# Design review: a nanobody against YjcQ

The target was the YjcQ protein from the Terrabacteria group.

Target sequence: MAKDDYQVVLYRLLVYLYACKKRKIIFDERAFQEAVKKNVDNDQYFYDVLEMAQEEGFIKGAKFQRAWGHDKIPLFDNDDLEITSAGIIYLEENSTMKKIGETLKEAVDTISKLAAIALIG

Starting nanobody, numbered sequentially rather than by an antibody scheme: QVQLVQSGGGLVQAGGSLRLSCAASVRNSKIYPMGWYRQAPGKQRELVADITKQLFTYYADSGKGRFTISRDNAKNTVYLQMNRLKPEDTAVYYCHALYDLDTFETAWGQGTQVTVSS

A model of the two together, with the target as the first chain:
């Protein structure tokens, strides 16, 4: 399983937003990129992952618009991008998510460290 | 409405550097992507770089590797650091911002002249 596969990027996205939903962290632009966009070199592919996750109903709160020079970009307020109940269920029950979670213990640790820093200010 | 107030610019020798700034004159934090466009005499306005509220960046080929866009969300301010400037970079530079997700309304700054002499 490649580090930039859809399911791996989706896992990182859902874990990050779930931590935000649980109020363990506050959404931070730099932390979001470090935790979720890790190993994704192509920005448009990353935006596609966000769009597909929202179309699947795992997240909500973004708009995608063709503007500003290229393909669609995500537009959202940090507080409005949220994991849904469907996303939580998928993260916790899906066998692929569970396998990825066992492999990516480092990602969970990274989010926890960034959460501690963000809460301090 | 949203006003974008630009600063920076001026005359510089080829190989030099300039930093442009653009601040939104509104109290609300509903400024989404911001970016820089430029227009040389007799040419159409073209995108130079943009940056989302979440700090994702895009660079047009003309400035890629030489220009760096950044923003301070607390101040609703976007910056363009321009290094290794060439005479071809001579233009009026305009900042641009989207400030309404429901209507997709945008605003333009007043423009800043950048002149690069050989």
């Amino acid at each position: 399983m490649a580090k930039d596969d859809y399911q791996v990027v989706l896992y990182r996205l859902l874990v990050y937003l779930y931590a935000c939903k649980k109020r363990k962290i506050i959404f931070d632009e730099r932390a979001f990129q470090e935790a979720v966009k890790k190993n994704v070199d192509n920005d448009q592919y990353f935006y596609d992952v966000l769009e597909m996750a929202q179309e699947e109903g795992f997240i909500k709160g973004a708009k995608f618009q063709r503007a500003w020079g290229h393909d669609k970009i995500p537009l959202f307020d940090n507080d409005d991008l949220e994991i849904t109940s469907a996303g939580i269920i998928y993260l916790e029950e899906n066998s692929t998510m569970k396998k990825i979670g066992e492999t990516l213990k480092e990602a969970v640790d990274t989010i926890s460290k960034l959460a501690a820093i963000a809460l301090i200010g | 409405q949203v006003q974008l107030v630009q600063s920076g610019g001026g005359l510089v020798q080829a190989g030099g550097s300039l930093r442009l700034s653009c601040a939104a004159s509104v109290r609300n934090s509903k400024i989404y992507p911001m970016g820089w466009y430029r227009q040389a005499p007799g040419k159409q306005r073209e995108l130079v770089a943009d940056i989302t509220k979440q700090l994702f960046t895009y660079y047009a080929d003309s400035g890629k590797g030489r220009f760096t866009i950044s923003r301070d969300n607390a101040k609703n301010t976007v910056y363009l650091q321009m290094n290794r400037l060439k005479p071809e970079d001579t233009a009026v530079y305009y900042c641009h911002a989207l400030y309404d997700l429901d209507t997709f309304e945008t605003a333009w700054g007043q423009g800043t002249q950048v002149t690069v002499s050989s």

All structures and binding effects described here were computed, and none was measured.

## 1. p.Lys53Arg + p.Phe104Tyr

The edits p.Lys53Arg + p.Phe104Tyr were predicted to be neutral, leaving the starting nanobody as the current lead. In CDR2, arginine kept lysine's salt bridge to target Asp77, while in CDR3, tyrosine lay against target Gln65 as phenylalanine had. Preserving the charge and the ring apparently preserved their roles.

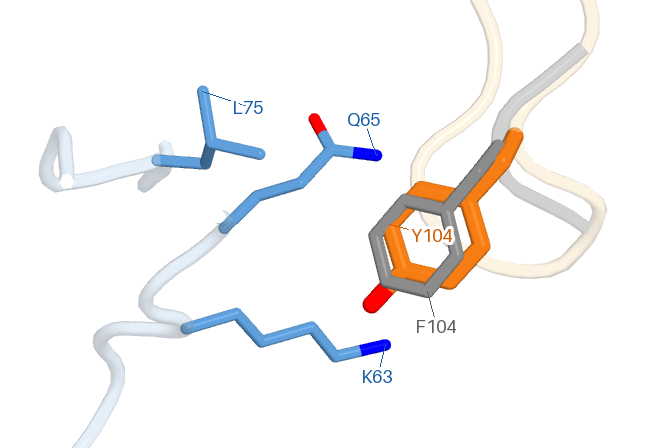
The edit p.Phe104Tyr, with the old side chain gray, the new one orange, and target Lys63, Gln65 and Leu75 blue. In every panel, a dashed line is a polar contact in that particular model; only those that persist from model to model count as bonds in the text.

## 2. p.Asp102Glu

Lengthening a CDR3 acid with p.Asp102Glu was predicted to be neutral and was not adopted. The salt bridge to target Lys63 faded to a marginal contact. Binder Leu101 traded its backbone hydrogen bond to that lysine for packing, and binder Leu47 met target Trp68, possibly offsetting the losses.

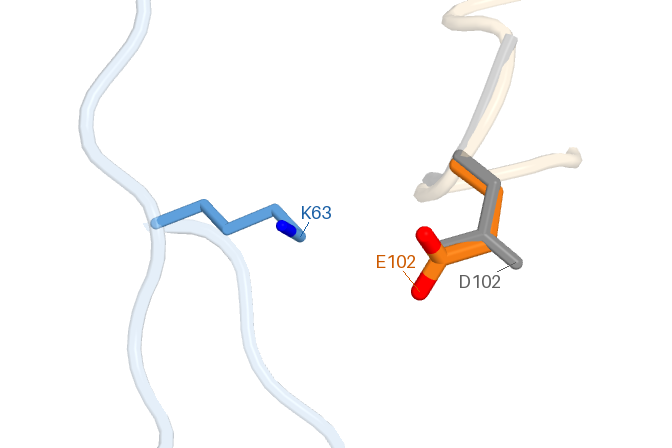
The edit p.Asp102Glu beside target Lys63.

## 3. p.Pro33Leu

The CDR1 edit p.Pro33Leu was predicted to be beneficial, and this design became the current lead. Proline had touched target Trp68, Ile73 and Leu75; leucine kept Trp68 and Leu75. Binder Phe56 gained target Pro74, while binder Tyr32 lost its hydrogen bond to target Asp77. A larger aliphatic side chain or a freer backbone may have suited this nonpolar strand surface, though the contacts alone did not explain the gain.

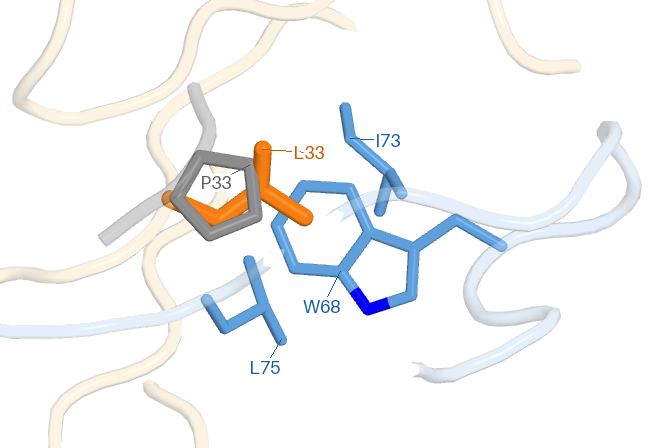
The edit p.Pro33Leu with target Trp68, Ile73 and Leu75.

## 4. p.Lys53Leu + p.Tyr58Leu

Together, p.Lys53Leu + p.Tyr58Leu in CDR2 were predicted to be beneficial, and both were carried forward. Leu53 gave up the salt bridge to target Asp77 and only grazed Glu29, Phe76 and Asn78. Position 58 shifted from target His70 to Asp71. Binder Phe56 added target Leu50, Ile73 and Phe76, while binder Phe104 left target Gln65. Better hydrophobic seating of CDR2 may have outweighed the lost charge pair, but neither edit could be credited alone.

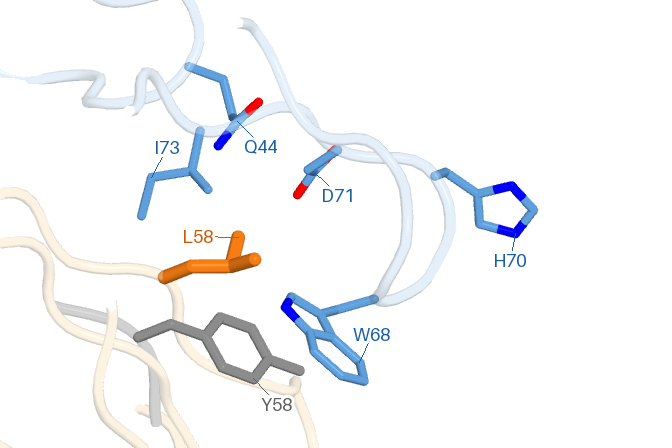
The edit p.Tyr58Leu among target Trp68, His70, Asp71 and Ile73.

## 5. p.Tyr32Phe

The prediction for p.Tyr32Phe was neutral, so the current lead stood. Either CDR1 ring rested on target Phe76 and Asp77, suggesting that the hydroxyl added little. Binder Phe56 lost its contact with target Ile73 at no evident cost.

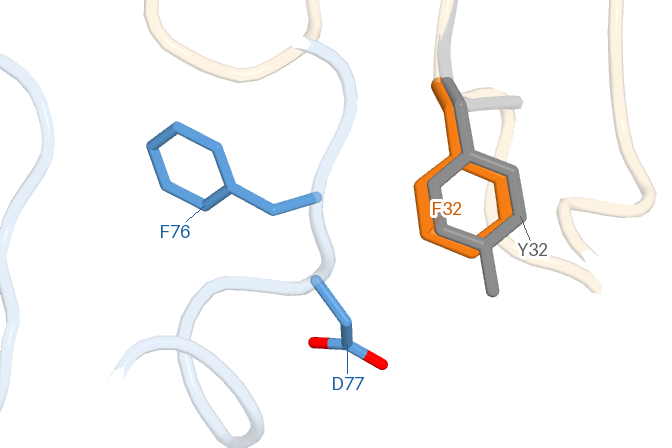
The edit p.Tyr32Phe against target Phe76 and Asp77.

## 6. p.Tyr32Phe + p.Asp50Gln

Combining p.Tyr32Phe + p.Asp50Gln was predicted to be beneficial, and both edits entered the current lead. Binder Phe32 stayed on target Phe76 and Asp77. In CDR2, Asp50 had lacked a stable partner, and glutamine only brushed target Gln65 and Ile73. Binder Leu58, however, gained target Ala67, Trp68 and Ile73, while binder Phe56 lost Ile73 and binder Thr57 lost a hydrogen bond to target Asp43.

Since p.Tyr32Phe alone had been neutral, the gain pointed to p.Asp50Gln or to the pairing. Removing an unpaired charge may have let CDR2 settle against the target's nonpolar strands.

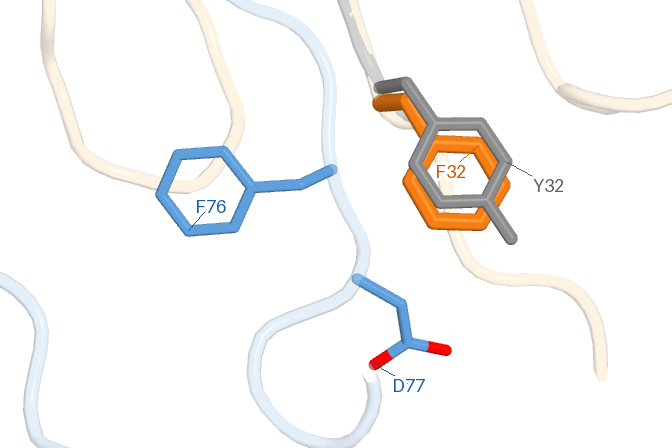
The p.Tyr32Phe edit of this pair, with target Phe76 and Asp77.

## 7. p.Gln54Glu

The single CDR2 edit p.Gln54Glu was predicted to be strongly deleterious and was discarded. Gln54 had nestled against target Phe27, Glu29 and Phe76, hydrogen bonding to Asn78, to the Phe76 backbone and, through its own backbone, to Gln33. The variant could not be placed reliably. Glutamate has nearly the same shape, so the likely causes were the loss of the amide's hydrogen bond donor and a new negative charge near target Glu29.

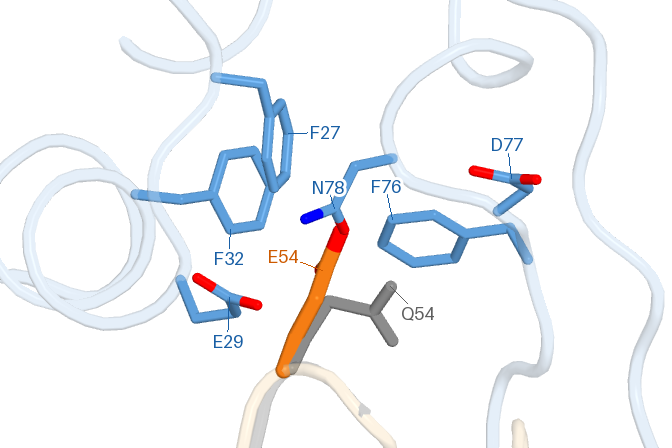
The p.Gln54Glu variant laid onto the current lead's pose, with target Phe27, Glu29, Phe76 and Asn78.

## 8. p.Leu33Thr + p.Gln54Tyr

A strongly deleterious effect was predicted for p.Leu33Thr + p.Gln54Tyr, and neither was kept. No trustworthy pose emerged, leaving the new contacts unknown. Threonine offered less nonpolar surface for target Leu75, and tyrosine probably could not reproduce glutamine's hydrogen bonds, but their effects were not separated.

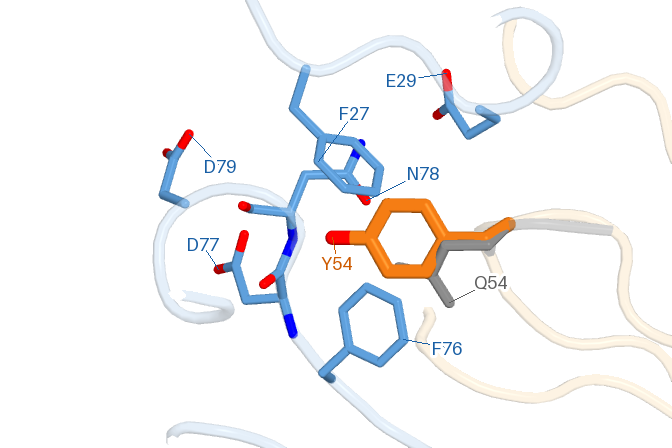
The p.Gln54Tyr edit overlaid on the current lead's pose, near target Phe27, Glu29, Phe76 and Asn78.

## 9. p.Lys30His + p.Leu101Met

The design carrying p.Lys30His + p.Leu101Met was predicted to be deleterious and was set aside. In CDR1, salt bridges to target Asp77 and Asp79 gave way to a hydrogen bond to Asp77. In CDR3, methionine kept target Leu75 and the backbone hydrogen bond to Lys63, but leaned on Lys63 in place of Phe76. Binder Leu58 also lost target Ala67 and Ile73. A mostly uncharged histidine plausibly suited the acidic loop less well, although either edit could have been responsible.

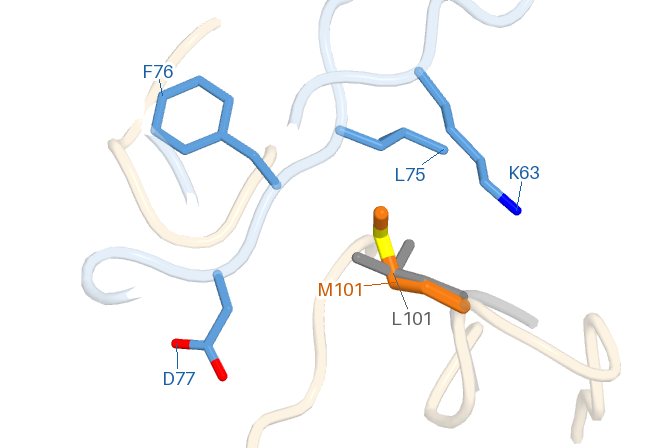
The edit p.Leu101Met with target Lys63, Leu75, Phe76 and Asp77.

## 10. p.Leu58Ile + p.Tyr59Phe

The neighbouring CDR2 edits p.Leu58Ile + p.Tyr59Phe were predicted to be deleterious and were dropped. Isoleucine retained target Ala67 and Ile73 but exchanged Trp68 for Asp71, while either ring at position 59 merely skimmed Trp68. Binder Phe56 gained target Ile73, and binder Asp61 met Trp68. An acid may have been a poorer neighbour than leucine for that tryptophan, though the contacts gave no clear cause.

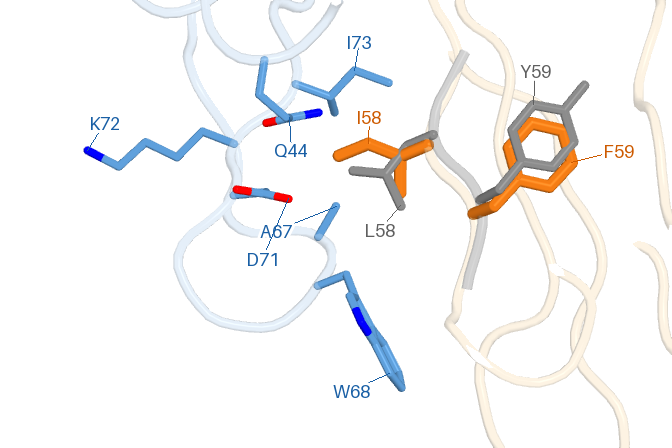
The edits p.Leu58Ile + p.Tyr59Phe near target Ala67, Trp68, Asp71 and Ile73.

## 11. p.Phe32Met + p.Gln50Tyr

With p.Phe32Met + p.Gln50Tyr, the prediction was strongly deleterious, and the current lead was retained. Methionine kept target Asp77 but lost Phe76. Tyr50 scarcely reached target Ile73, and binder Leu58 came away from target Trp68. The cost may have come from losing a contact between aromatic rings, from extra bulk at position 50, or from both.

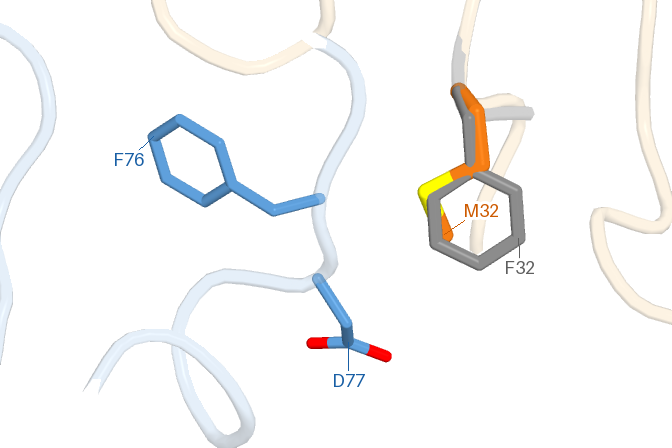
The edit p.Phe32Met beside target Phe76 and Asp77.

## 12. p.Thr57Ser + p.Leu101Ile

The pair p.Thr57Ser + p.Leu101Ile was predicted to be deleterious and went no further. Serine preserved the CDR2 backbone hydrogen bond to target Tyr47. Isoleucine preserved the one to target Lys63, along with packing against Leu75 and Phe76. These unchanged contacts did not explain the decline.

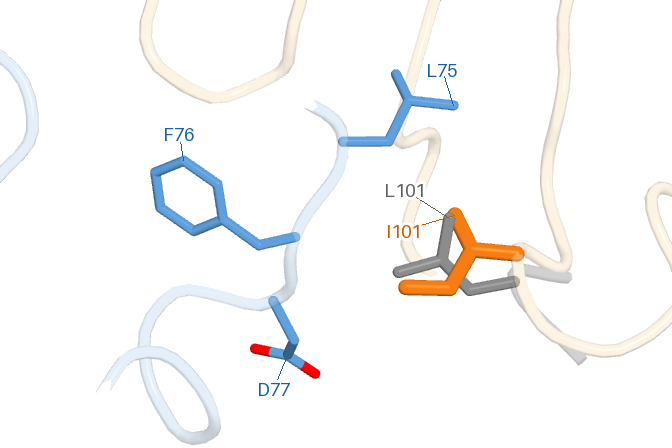
The edit p.Leu101Ile with target Leu75, Phe76 and Asp77.

## 13. p.Leu55Phe + p.Leu101Ile

A neutral effect was predicted for p.Leu55Phe + p.Leu101Ile, so neither was taken up. In CDR2, Phe55 kept target Arg30 and the backbone hydrogen bond to Gln33, and also reached Glu29. Ile101 lost target Leu75. Binder Leu58 gained target Lys72, while framework Asn73 lost its hydrogen bond to target Glu29. The ring might have offset a cost of isoleucine, or isoleucine might have been harmless and serine the liability in design 12.

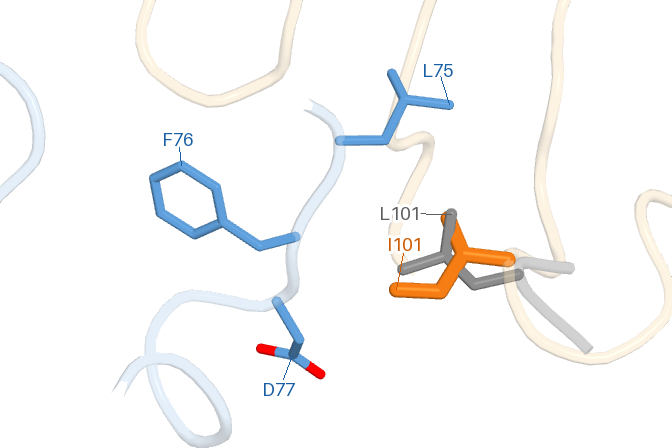
The p.Leu101Ile edit of this pair, beside target Leu75, Phe76 and Asp77.

## 14. p.Gln54Glu + p.Leu58Tyr

Introducing p.Gln54Glu + p.Leu58Tyr was predicted to be strongly deleterious, and the current lead stayed. The complex was too uncertain to show what replaced glutamine's hydrogen bonds or leucine's packing on target Ala67, Trp68 and Ile73. Glutamate alone had done similar damage in design 7, so little could be inferred about the tyrosine.

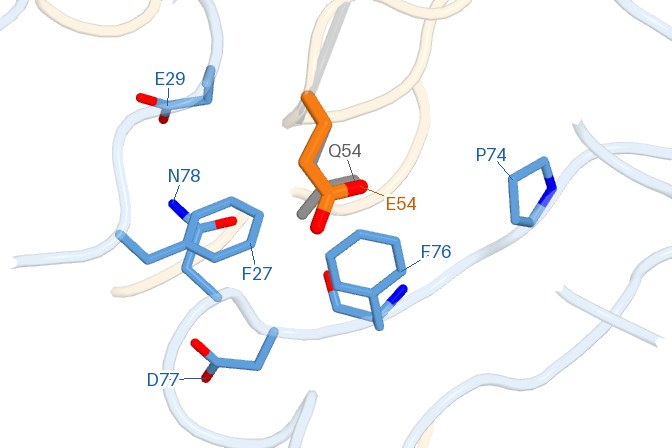
The p.Gln54Glu edit superposed on the current lead's pose, among target Phe27, Glu29, Phe76 and Asn78.

## 15. p.Lys30Ser + p.Phe56Ile

The edits p.Lys30Ser + p.Phe56Ile were predicted to be strongly deleterious and were rejected. Binder Phe56 had occupied a largely aromatic pocket formed by target Phe32, Gln33, Phe46, Tyr47, Pro74 and Phe76. Isoleucine probably filled it poorly, and serine could not replace lysine's salt bridges to target Asp77 and Asp79. With no dependable pose and both edits made together, these explanations remained tentative.

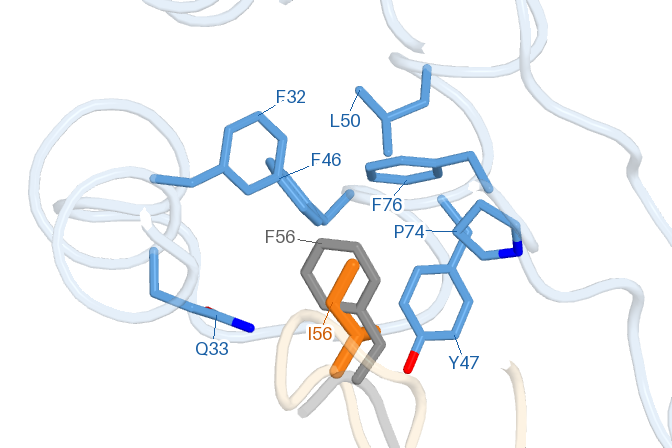
The edit p.Phe56Ile among target Phe32, Gln33, Phe46, Tyr47, Pro74 and Phe76.

## 16. p.Phe32Met + p.Leu58Tyr

For p.Phe32Met + p.Leu58Tyr, the predicted effect was strongly deleterious, and both were left behind. Methionine again lost target Phe76. Tyr58 touched target Ala67 and Asp71 but gave up Trp68 and Ile73. Binder Ala60 and Phe104 also parted from target Trp68 and Lys63, respectively. The resemblance to design 11 suggested that packing on target Phe76 and Trp68 mattered, without isolating either edit.

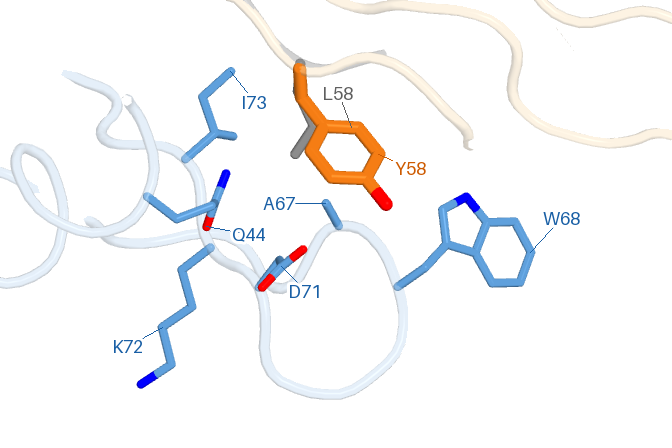
The edit p.Leu58Tyr near target Ala67, Trp68, Asp71 and Ile73.

## 17. p.Thr52Ser

Removing a CDR2 methyl group with p.Thr52Ser was predicted to be neutral, and the current lead kept threonine. Serine still lay against target Ile73, while binder Thr57 gained a hydrogen bond to target Asp43 and binder Leu58 reached target Lys72. The methyl appeared dispensable.

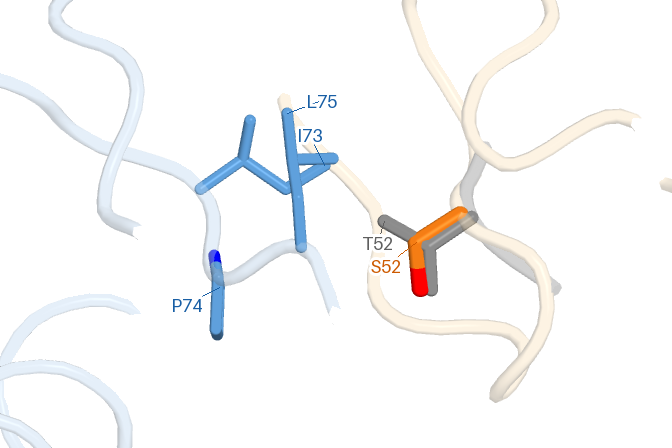
The edit p.Thr52Ser with target Ile73, Pro74 and Leu75.

## 18. p.Thr52Phe + p.Gln54Ile

The combination p.Thr52Phe + p.Gln54Ile was predicted to be strongly deleterious and was not kept. Phe52 spread across target Ile73 through Phe76, but Ile54 replaced glutamine's whole network with a backbone hydrogen bond to target Glu29. Binder Leu53 gained target Glu29 and Phe76, and the binder's Leu55 backbone bonded to Glu29. Meanwhile, binder Lys30 lost its packing on target Asp77 and its bridge to Asp79, and binder Phe32 left target Phe76. The loops seemed to have shifted into an arrangement whose new contacts could not make up for the old.

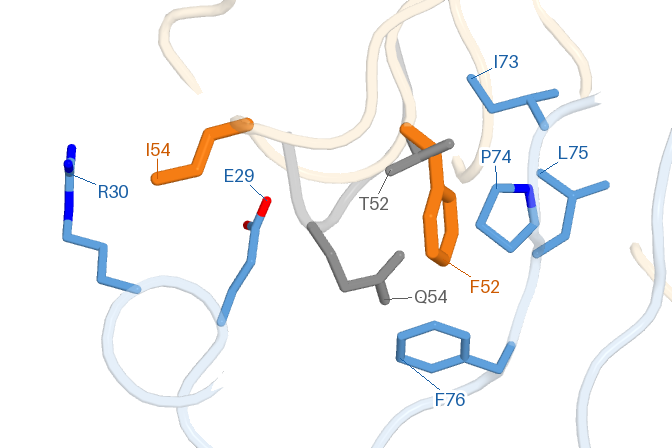
The edits p.Thr52Phe + p.Gln54Ile, with the old binder laid onto the new pose near target Glu29, Arg30 and Ile73 through Phe76.

## The final lead

Design 6 was the best overall and was predicted to be far better than the starting nanobody. It carried p.Tyr32Phe + p.Pro33Leu + p.Asp50Gln + p.Lys53Leu + p.Tyr58Leu, and its interface was modelled with confidence.

Final sequence: QVQLVQSGGGLVQAGGSLRLSCAASVRNSKIFLMGWYRQAPGKQRELVAQITLQLFTLYADSGKGRFTISRDNAKNTVYLQMNRLKPEDTAVYYCHALYDLDTFETAWGQGTQVTVSS

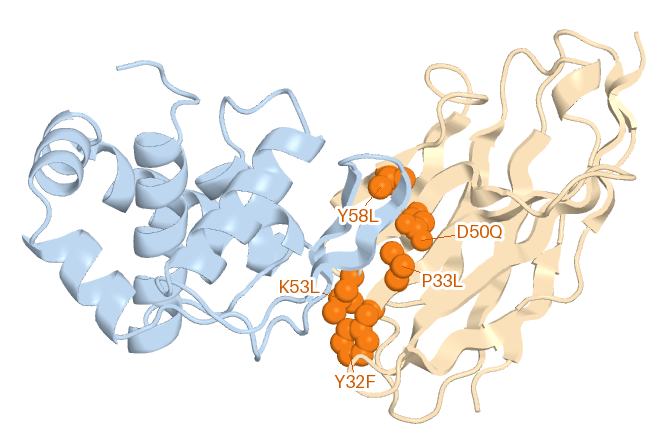
The whole final complex, with the target pale blue, the binder pale orange, and side chains that differ from the start as orange spheres.

## What the predictions favored

The predictions favored an interface built around CDR2. Binder Gln54 supplied a neutral amide to target Asn78 and the Phe76 backbone, Phe56 placed a ring in the aromatic pocket, and Leu58 covered target Ala67, Trp68 and Ile73. The case for Gln54 was firmest: every design replacing it fared far worse, including a single edit. Support for Phe56 and Leu58 came only from paired edits.

Around that core, the favored binder had a positive Lys30 facing target Asp77 and Asp79, an aromatic residue at position 32 against target Phe76, and leucine rather than proline at 33 beside target Leu75. It also had uncharged glutamine at 50, a small side chain at 52, and Leu101 over target Leu75 and Phe76. Salt bridges from binder positions 53 and 102 appeared dispensable, and either phenylalanine or tyrosine served at 104.

Above all, the predictions argued against replacing binder Gln54, even with its acidic counterpart. Less certainly, they disfavored removing the charge at 30 or the rings at 32 and 56, and placing bulky aromatics at 50, 52 or 58. Added contacts brought no predicted benefit when the glutamine's hydrogen bonds and the CDR1 hold on the target's acidic loop were disrupted along the way.